The starting design is an antibody Fv set against 6-carboxy-5,6,7,8-tetrahydropterin synthase from Bacteroidales.

The target sequence, possibly one domain of the protein: MFTVIKRMEISASHKLVLPYRSKCASLHGHNWIITVYCRSARLNSEGMVVDFTRIKEVVTEKLDHQNLNEVLPFNPTAENIARWVCKQIPQCYKVEVQESEGNIVIYEKDPVGAEGQE

The starting design: VH: QVQLVQSGAEVKKPGSSVKVSCKASGYTFLNDSFSWVRQAPGQGLEYLGYIKLFNGKTNYNEKFKGRVTITADKSTSTAYMELSSLRSEDTAVYYCARIDDLAEDEDNGFVWGQGTMVTVSS VL: DVVMTQSPLSLPVTLGQPASISCRSSQSKSSYFFFLSLNWFQQRPGQSPRRLIYKASNRASGVPDRFSGSGSGTDFTLKISRVEAEDVGVYYCMQDLQAPLTFGQGTKLEIK

Predicted complex (target, then binder):
């Protein structure tokens, strides 16, 4: 079983759609730290779980230097961003999204009982 | 299981408008988006536009800009597409598609409605 | 707009034989994110489209394993290992990476 971990920092703005008044309902920016965890018991034909550059492409091409309300089709909470990133990468089982110092969300897929041993 | 039910077939005269509805089964869908696609008889699929429900923002195919309006009512889980200044070439089946990029079940991440036939004739 | 080009547009096939449909994107090559945004739809006569393949190679639930998808760069392929009578219809590729969503022209699969 191999695990690959890619930690990335992006700069993006967002605002949240909320049923109550909040500073989060106004457009504001963060330096987000997004950490993607992928695993596989089998390596691909190039000897990798997944190419680190592919993980980077998924996260940075969509999100970096962007207004997340414009580029995403959902309310861009840290929880929703984490879920979305995880869904983009087949080998991904966990994503951490740090919105700011001390504000961290972790999304984990339900365990598929496939911890393959080789 | 998510299902989309569209309003019934319509026969319209040139120059009039049509409004097609698309109701999602029984829930509030803040993080969904709805796309509208049409298919003229014997032709391929053609995108009209979408609406993001969380902020109400729309995107329209430039070909239809100024003639198409896409709206939604979250309280009834219903999306709408209105096409104005109808011409005979607007005769088509109009489909809605619900997209949930956060769906845990991929089968529910992209769902089509049954289609609505709109016939434009004098 | 991203242009999706299908080939062939008409595909007569003998029952039990394989079929292959190509889809090429006008998007720049090597984008892994675009690969993940490629879908294949089947539309049987008189029916709504249904999704066969998502993320270029994953079969949707209930889709027979004779259907498979693959791709490299901007070139994508839908294969049917053995065509059955129920496979008659029009097949579309679609990209959902960039608005507007765009479809290929469609490939009409027919039994010879």
């Amino acid at each position: 079983m191999f695990t690959v971990i890619k930690r990335m920092e992006i700069s993006a703005s967002h605002k949240l759609v909320l049923p109550y008044r909040s500073k989060c309902a106004s457009l504001h920016g963060h330096n987000w730290i997004i950490t993607v965890y992928c695993r596989s018991a089998r390596l691909n034909s190039e000897g990798m779980v997944v190419d680190f550059t592919r993980i980077k492409e998924v996260v940075t091409e969509k999100l970096d230097h962007q207004n997340l309300n414009e580029v995403l089709p959902f309310n861009p909470t840290a929880e929703n961003i984490a879920r979305w990133v995880c869904k983009q990468i087949p080998q991904c089982y966990k994503v951490e999204v740090q919105e700011s110092e001390g504000n961290i969300v972790i999304y984990e897929k339900d365990p598929v009982g496939a911890e393959g041993q080789e | 299981q998510v299902q989309l039910v569209q309003s019934g077939a319509e026969v319209k005269k040139p120059g009039s408008s049509v409004k097609v509805s698309c109701k999602a089964s029984g829930y509030t869908f803040l993080n969904d988006s709805f796309s509208w696609v049409r298919q003229a008889p014997g032709q391929g699929l053609e995108y009209l536009g979408y609406i993001k429900l969380f902020n109400g923002k729309t995107n329209y195919n430039e070909k239809f800009k100024g003639r198409v309006t896409i709206t939604a009512d979250k309280s009834t889980s219903t999306a709408y597409m209105e096409l104005s200044s109808l011409r005979s070439e607007d005769t088509a089946v109009y489909y809605c598609a619900r997209i949930d990029d956060l769906a845990e079940d991929e089968d529910n991440g992209f769902v089509w409605g049954q289609g609505t036939m709109v016939t434009v004739s004098s | 707009d991203v242009v999706m080009t299908q080939s062939p547009l008409s595909l007569p096939v003998t029952l039990g034989q394989p079929a292959s449909i190509s889809c090429r994107s006008s998007q720049s090559k090597s984008s892994y994110f675009f690969f993940l945004s490629l879908n294949w739809f089947q539309q049987r006569p008189g029916q709504s489209p249904r999704r066969l393949i998502y993320k270029a190679s994953n079969r949707a639930s209930g889709v027979p394993d004779r259907f498979s998808g693959s791709g490299s760069g901007t070139d994508f392929t839908l294969k049917i290992s053995r065509v059955e009578a129920e496979d008659v219809g029009v097949y579309y590729c679609m990209q959902d990476l960039q608005a507007p969503l765009t479809f290929g022209q469609g490939t009409k699969l027919e039994i010879k």

All structures and binding effects here come from computation rather than measurement. Residues are numbered sequentially along each chain, not by an antibody scheme.

Heavy-chain Asn31, Lys52 and Phe54 gather around the target's Leu72–Pro76 loop, while heavy-chain Lys57 forms a salt bridge with target Glu70. CDR-H3 reaches from that loop to the target helix bearing Arg83, Trp84 and Lys87. The light chain meets this helix too, along with the target's helical surface around Val58. Each round is compared with the baseline, the best design so far.

What does heavy-chain N31L do in CDR-H1?

Predicted affinity falls, and the baseline stands. The asparagine rests against target Phe74 and hydrogen-bonds to the backbone of target Asn75. Leucine's side chain cannot make that bond and only grazes target Phe74 and Asn80, so it seems to give up a polar contact without gaining useful packing.

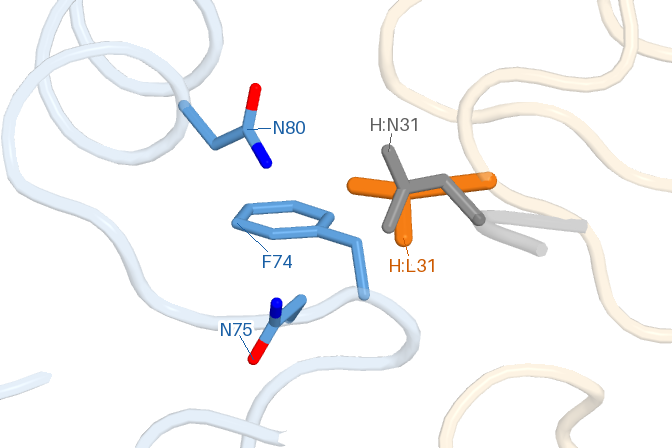
Heavy-chain N31L, with the old side chain gray, the new one orange, and target Phe74, Asn75 and Asn80 blue. Dashes in these pictures mark polar contacts in a single prediction; the text follows the consensus of the predictions, so the two can differ.

How does heavy-chain F54Y+N55G fare in CDR-H2?

The pair is inferior by the score and is dropped. In the baseline, heavy-chain Phe54 lies against target Val17, Asn69 and Pro73 through Pro76, while heavy-chain Asn55 just brushes target Val17 and Asn69. The variant cannot be placed reliably on the target, and this round alone cannot say which substitution is responsible.

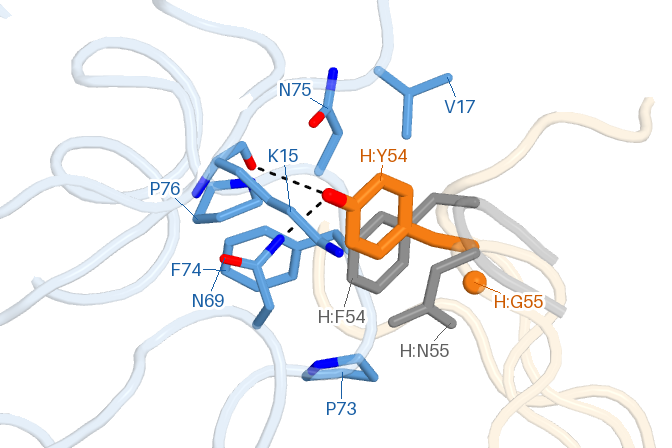
Heavy-chain F54Y+N55G with target Lys15, Val17, Asn69 and Pro73 through Pro76.

What about heavy-chain F54W?

The design is predicted to bind far more weakly, so phenylalanine stays. No dependable binding geometry emerges. Tryptophan is also aromatic, but its double ring may be too bulky for the space between target Val17 and the Pro73–Pro76 stretch.

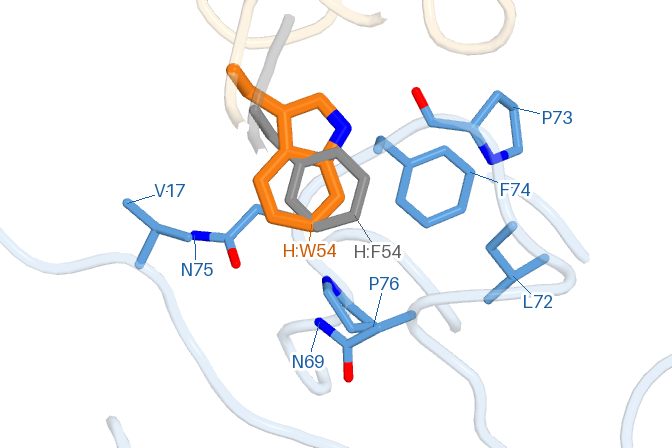
Heavy-chain F54W with target Val17, Asn69 and the Leu72–Pro76 loop.

What happens with heavy-chain F54G?

Predicted affinity falls sharply, and the substitution is discarded. The modelled complex is again uncertain, but glycine has no side chain to replace the ring's broad contact with the target loop. Its flexibility may also loosen CDR-H2.

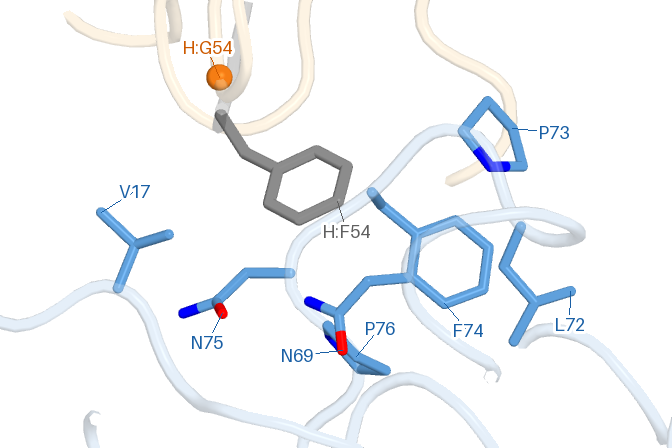
Heavy-chain F54G alongside target Val17, Asn69 and Leu72 through Pro76.

How does light-chain K55R, in CDR-L2, compare?

It is about level by the score, and the baseline keeps lysine. Both residues hydrogen-bond to the backbone of target Lys87. Arginine also packs against that residue but brings its positive charge near the target's, so a gain and a cost may cancel.

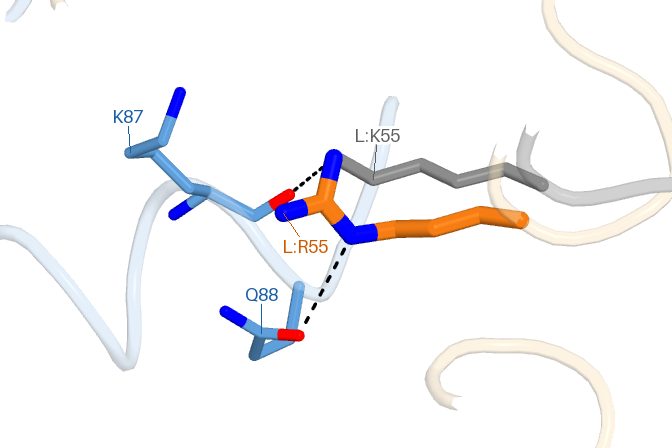
Light-chain K55R with target Lys87 and Gln88.

What comes of heavy-chain F54H?

This variant is predicted to bind more weakly and is set aside. Histidine still contacts target Val17 and Pro73 through Asn75, and adds a hydrogen bond to the Pro73 backbone, but loses phenylalanine's packing against target Asn69 and Pro76. Elsewhere, heavy-chain Asn31 gains a hydrogen bond to target Asn80, while heavy-chain Asp101 loses its packing against target Phe74. The new bonds apparently do not make up for a smaller, more polar ring.

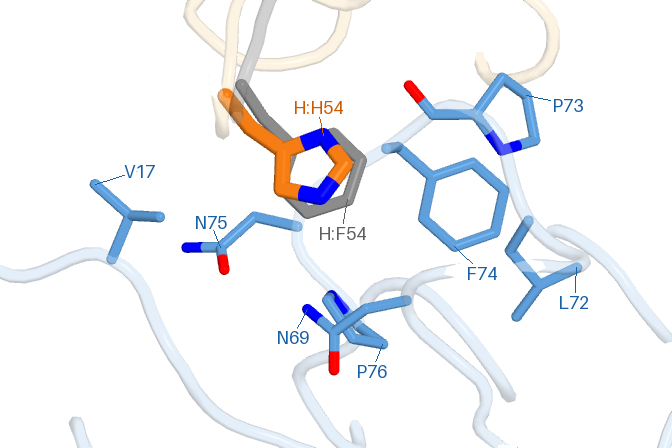
Heavy-chain F54H with target Val17, Asn69 and the Leu72–Pro76 loop.

And heavy-chain F54I?

It is inferior by the score, leaving the baseline unchanged. There is no trustworthy pose from which to read new contacts. Isoleucine is hydrophobic but branched, which suggests that phenylalanine's flat shape matters against this target loop.

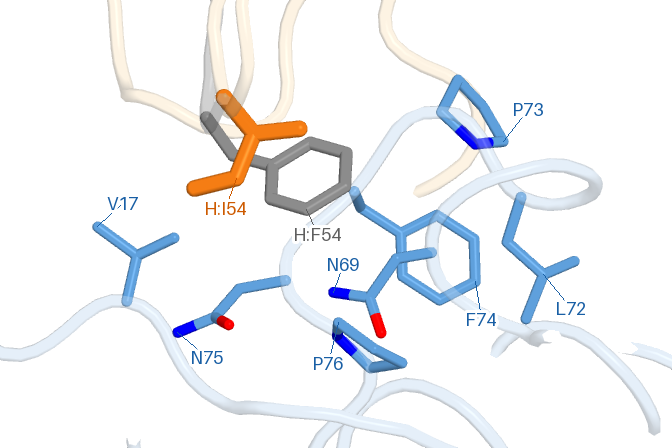
Heavy-chain F54I shown with target Val17, Asn69 and Leu72 through Pro76.

What is the effect of heavy-chain N55V+L102M, spanning CDR-H2 and CDR-H3?

Predicted affinity falls, and neither is kept. Valine, like the asparagine before it, only skims the target. Methionine covers the same target residues as leucine: Phe74, Asn80, Arg83 and Trp84. The backbone of heavy-chain Glu104 gains a hydrogen bond to target Lys87, but bonds to the target backbone disappear, from heavy-chain Asn31 to Asn75 and from heavy-chain Lys52 to Glu70 and Leu72. Those losses may explain the decline, though neither substitution can be singled out.

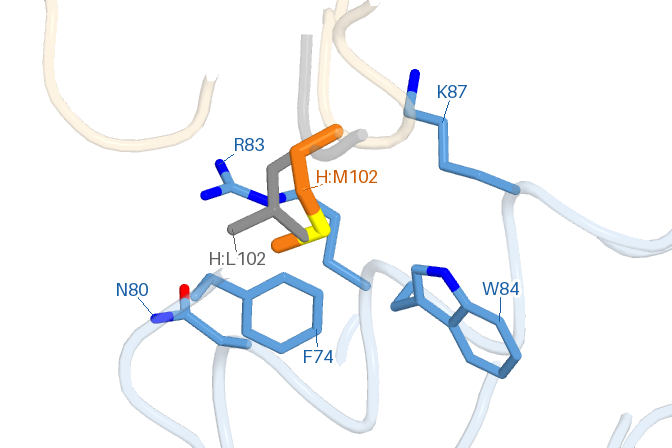
Heavy-chain L102M with target Phe74, Asn80, Arg83, Trp84 and Lys87.

What does heavy-chain F54Y do alone?

Predicted affinity rises, and this design becomes the baseline. Tyrosine preserves the ring's packing against target Val17 and Pro73 through Pro76, and now hydrogen-bonds to target Asn69, presumably through its hydroxyl. That seems to outweigh a new close approach between the positive charges of light-chain Lys55 and target Lys87. The result also points to N55G as the liability in the earlier heavy-chain F54Y+N55G pair.

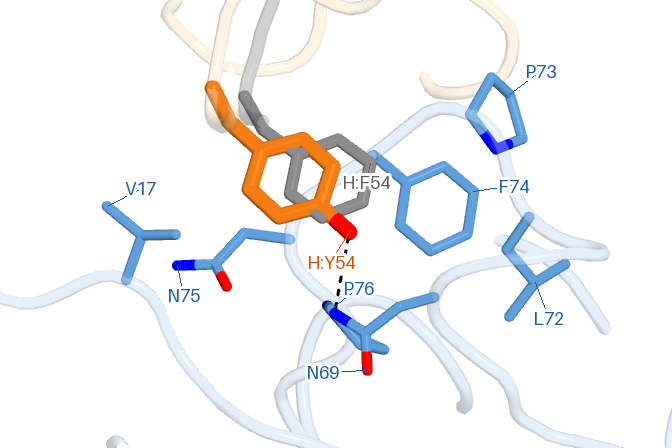
Heavy-chain F54Y with target Val17, Asn69 and the Leu72–Pro76 loop.

Where does heavy-chain Y54S lead?

The result is far inferior by the score, so tyrosine remains. The variant's placement is unresolved. Serine retains a hydroxyl, but it lacks the ring that covers the target loop and is probably too short to reach target Asn69 in the same way.

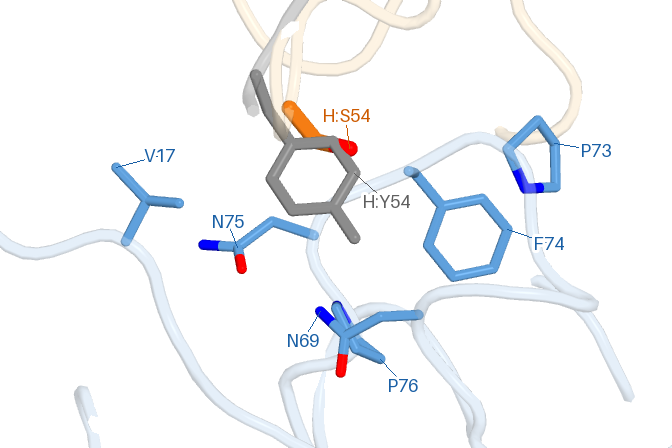
Heavy-chain Y54S with target Val17, Asn69 and Pro73 through Pro76.

How does heavy-chain D101Q + light-chain F33L perform?

The design is predicted to bind more tightly, and both substitutions enter the baseline. In CDR-H3, aspartate lies against target Pro73 and Phe74; the longer, neutral glutamine keeps the Pro73 contact and hydrogen-bonds to target Trp84. In CDR-L1, phenylalanine contacts target Val58, Lys62, Trp84 and Gln88, whereas leucine settles against target Glu61 and Lys62. Light-chain Tyr32 also gains packing against target Glu57. The new bond, the rearranged packing or both could account for the gain, since neither substitution is tested alone.

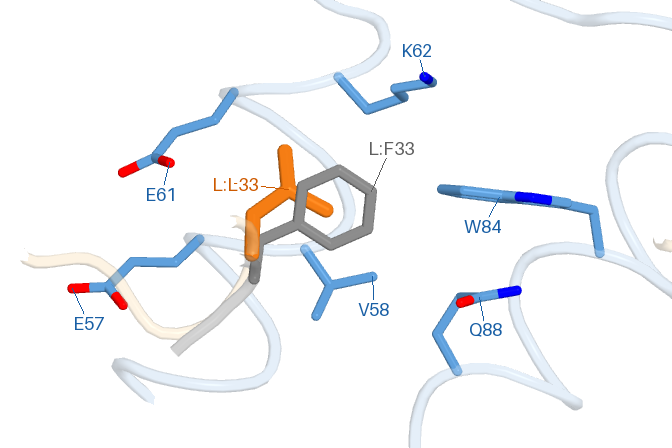
Light-chain F33L with target Glu57, Val58, Glu61, Lys62, Trp84 and Gln88.

What follows from heavy-chain K52R in CDR-H2?

Predicted affinity is essentially unchanged, and the substitution is not adopted. Arginine reproduces lysine's hydrogen bonds to the backbone of target Asn69, Glu70 and Leu72, as well as its packing against target Pro73. The two long, positive side chains appear to do the same job.

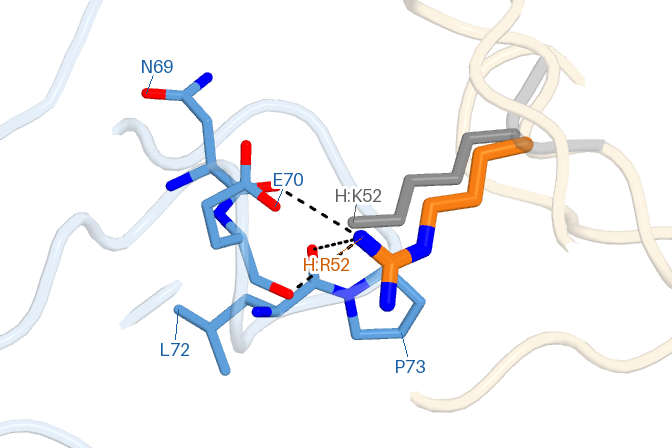
Heavy-chain K52R with target Asn69, Glu70, Leu72 and Pro73.

What about heavy-chain N31Q + light-chain N58G?

The pair roughly ties with the baseline by the score and is not carried forward. Heavy-chain Asn31 packs against target Phe74, whereas glutamine makes only glancing contact with target Pro73, Phe74 and Arg83. Light-chain position 58, in CDR-L2, has no lasting target contact before or after. Light-chain Leu33 picks up packing against target Val58, perhaps offsetting the looser heavy-chain contact.

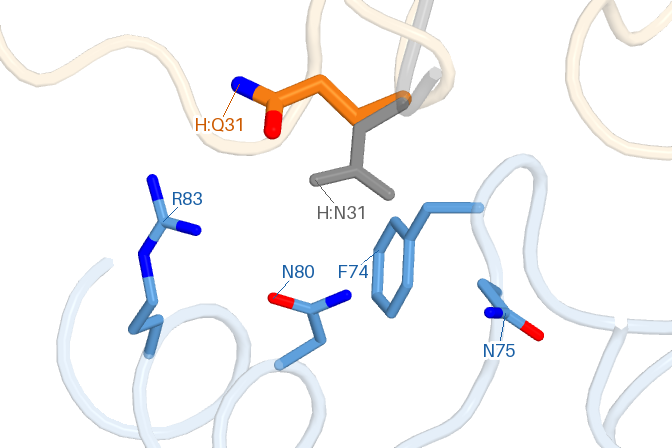
Heavy-chain N31Q with target Phe74, Asn75, Asn80 and Arg83.

How does the design respond to heavy-chain A103W+E106D in CDR-H3?

It is predicted to bind more weakly, so the baseline holds. Both original residues engage target Lys87, alanine through a backbone hydrogen bond and glutamate through a salt bridge. Tryptophan instead leans on target Arg83, and the shorter aspartate makes no stable contact. Releasing target Lys87 is a plausible cause, although each substitution's share is unknown.

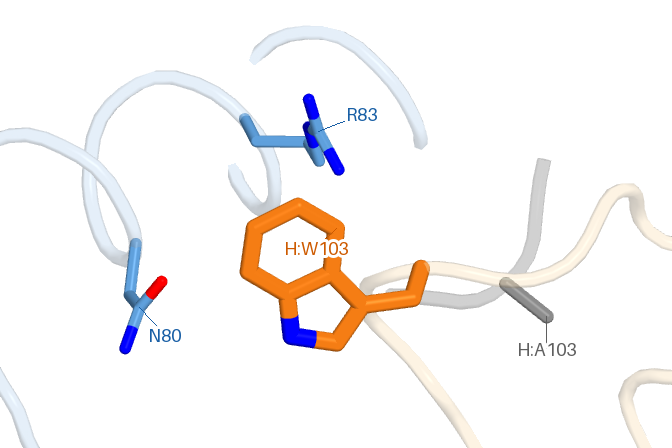
Heavy-chain A103W with target Asn80 and Arg83.

What happens with heavy-chain K52W?

It is superior by the score and becomes the baseline. Lysine's hydrogen bonds to the target backbone give way to tryptophan packing along target Glu70, Val71, Leu72 and Pro73. Heavy-chain Lys57 also gains packing against target Glu70, its salt-bridge partner. A broad ring may suit this surface better than lysine or arginine because it covers the patch without the cost of taking a charge out of water.

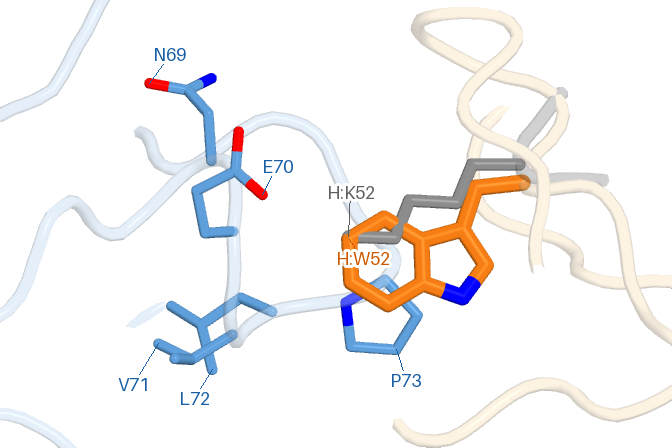
Heavy-chain K52W with target Asn69, Glu70, Val71, Leu72 and Pro73.

What does heavy-chain N55I do?

Predicted affinity falls steeply, and asparagine is retained. Both residues make only faint contact with target Val17 and Asn69, and heavy-chain Lys57 loses its packing against target Glu70. These contacts do not explain so large a drop. Asparagine may support a CDR-H2 shape that isoleucine does not, which would also fit the poorer pairs containing glycine or valine here.

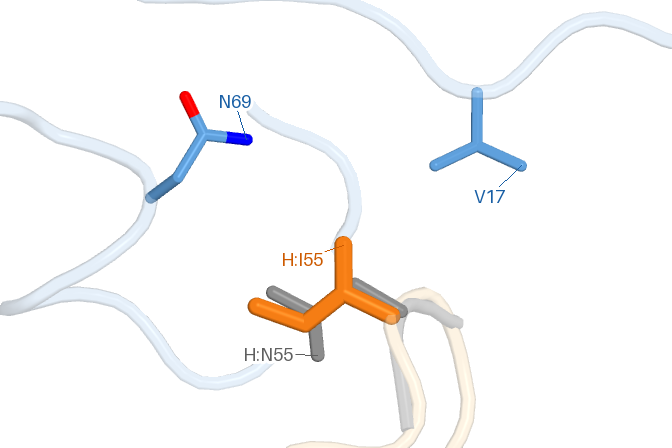
Heavy-chain N55I with target Val17 and Asn69.

Which design is best overall?

It carries heavy-chain K52W+F54Y+D101Q and light-chain F33L. It is predicted to bind far more tightly than the starting design, and its interface is modelled with confidence.

Its sequence: VH: QVQLVQSGAEVKKPGSSVKVSCKASGYTFLNDSFSWVRQAPGQGLEYLGYIWLYNGKTNYNEKFKGRVTITADKSTSTAYMELSSLRSEDTAVYYCARIDQLAEDEDNGFVWGQGTMVTVSS VL: DVVMTQSPLSLPVTLGQPASISCRSSQSKSSYLFFLSLNWFQQRPGQSPRRLIYKASNRASGVPDRFSGSGSGTDFTLKISRVEAEDVGVYYCMQDLQAPLTFGQGTKLEIK

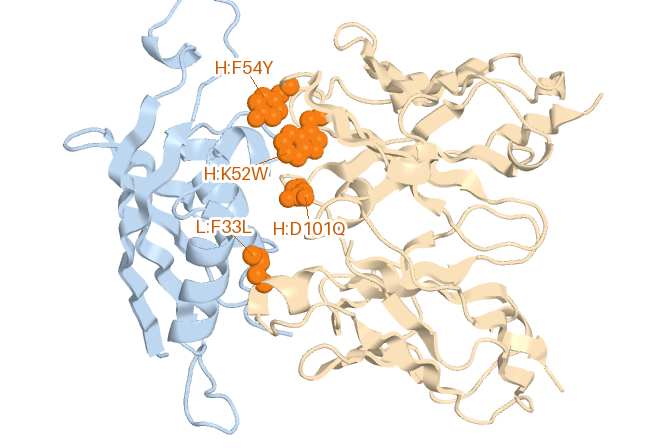
The final complex, with the target pale blue, the binder pale orange and the side chains that differ from the start as orange spheres.

What does this target want from a binder?

The predictions favor aromatic packing on and beside the target's Leu72–Pro76 loop: tryptophan at heavy-chain 52, and at heavy-chain 54 a six-membered ring, preferably tyrosine with its hydrogen bond to target Asn69. Around them, the best model keeps heavy-chain Asn31 bonded to the loop's backbone and heavy-chain Lys57 paired with target Glu70.

Along the helices, it has hydrophobic heavy-chain Leu102 against target Arg83 and Trp84, with the backbone of heavy-chain Ala103 and the long acidic side chain of heavy-chain Glu106 holding target Lys87. Polar heavy-chain Gln101 and aliphatic light-chain Leu33 are favored as a pair, while light-chain Ser31 and Tyr32 supply hydrogen bonds to target Glu61 and Glu57, respectively.

The predictions discourage small, branched, oversized or histidine side chains at heavy-chain 54, leucine at heavy-chain 31, and changes that let go of target Lys87. They also favor leaving heavy-chain Asn55 in place, even though it hardly meets the target.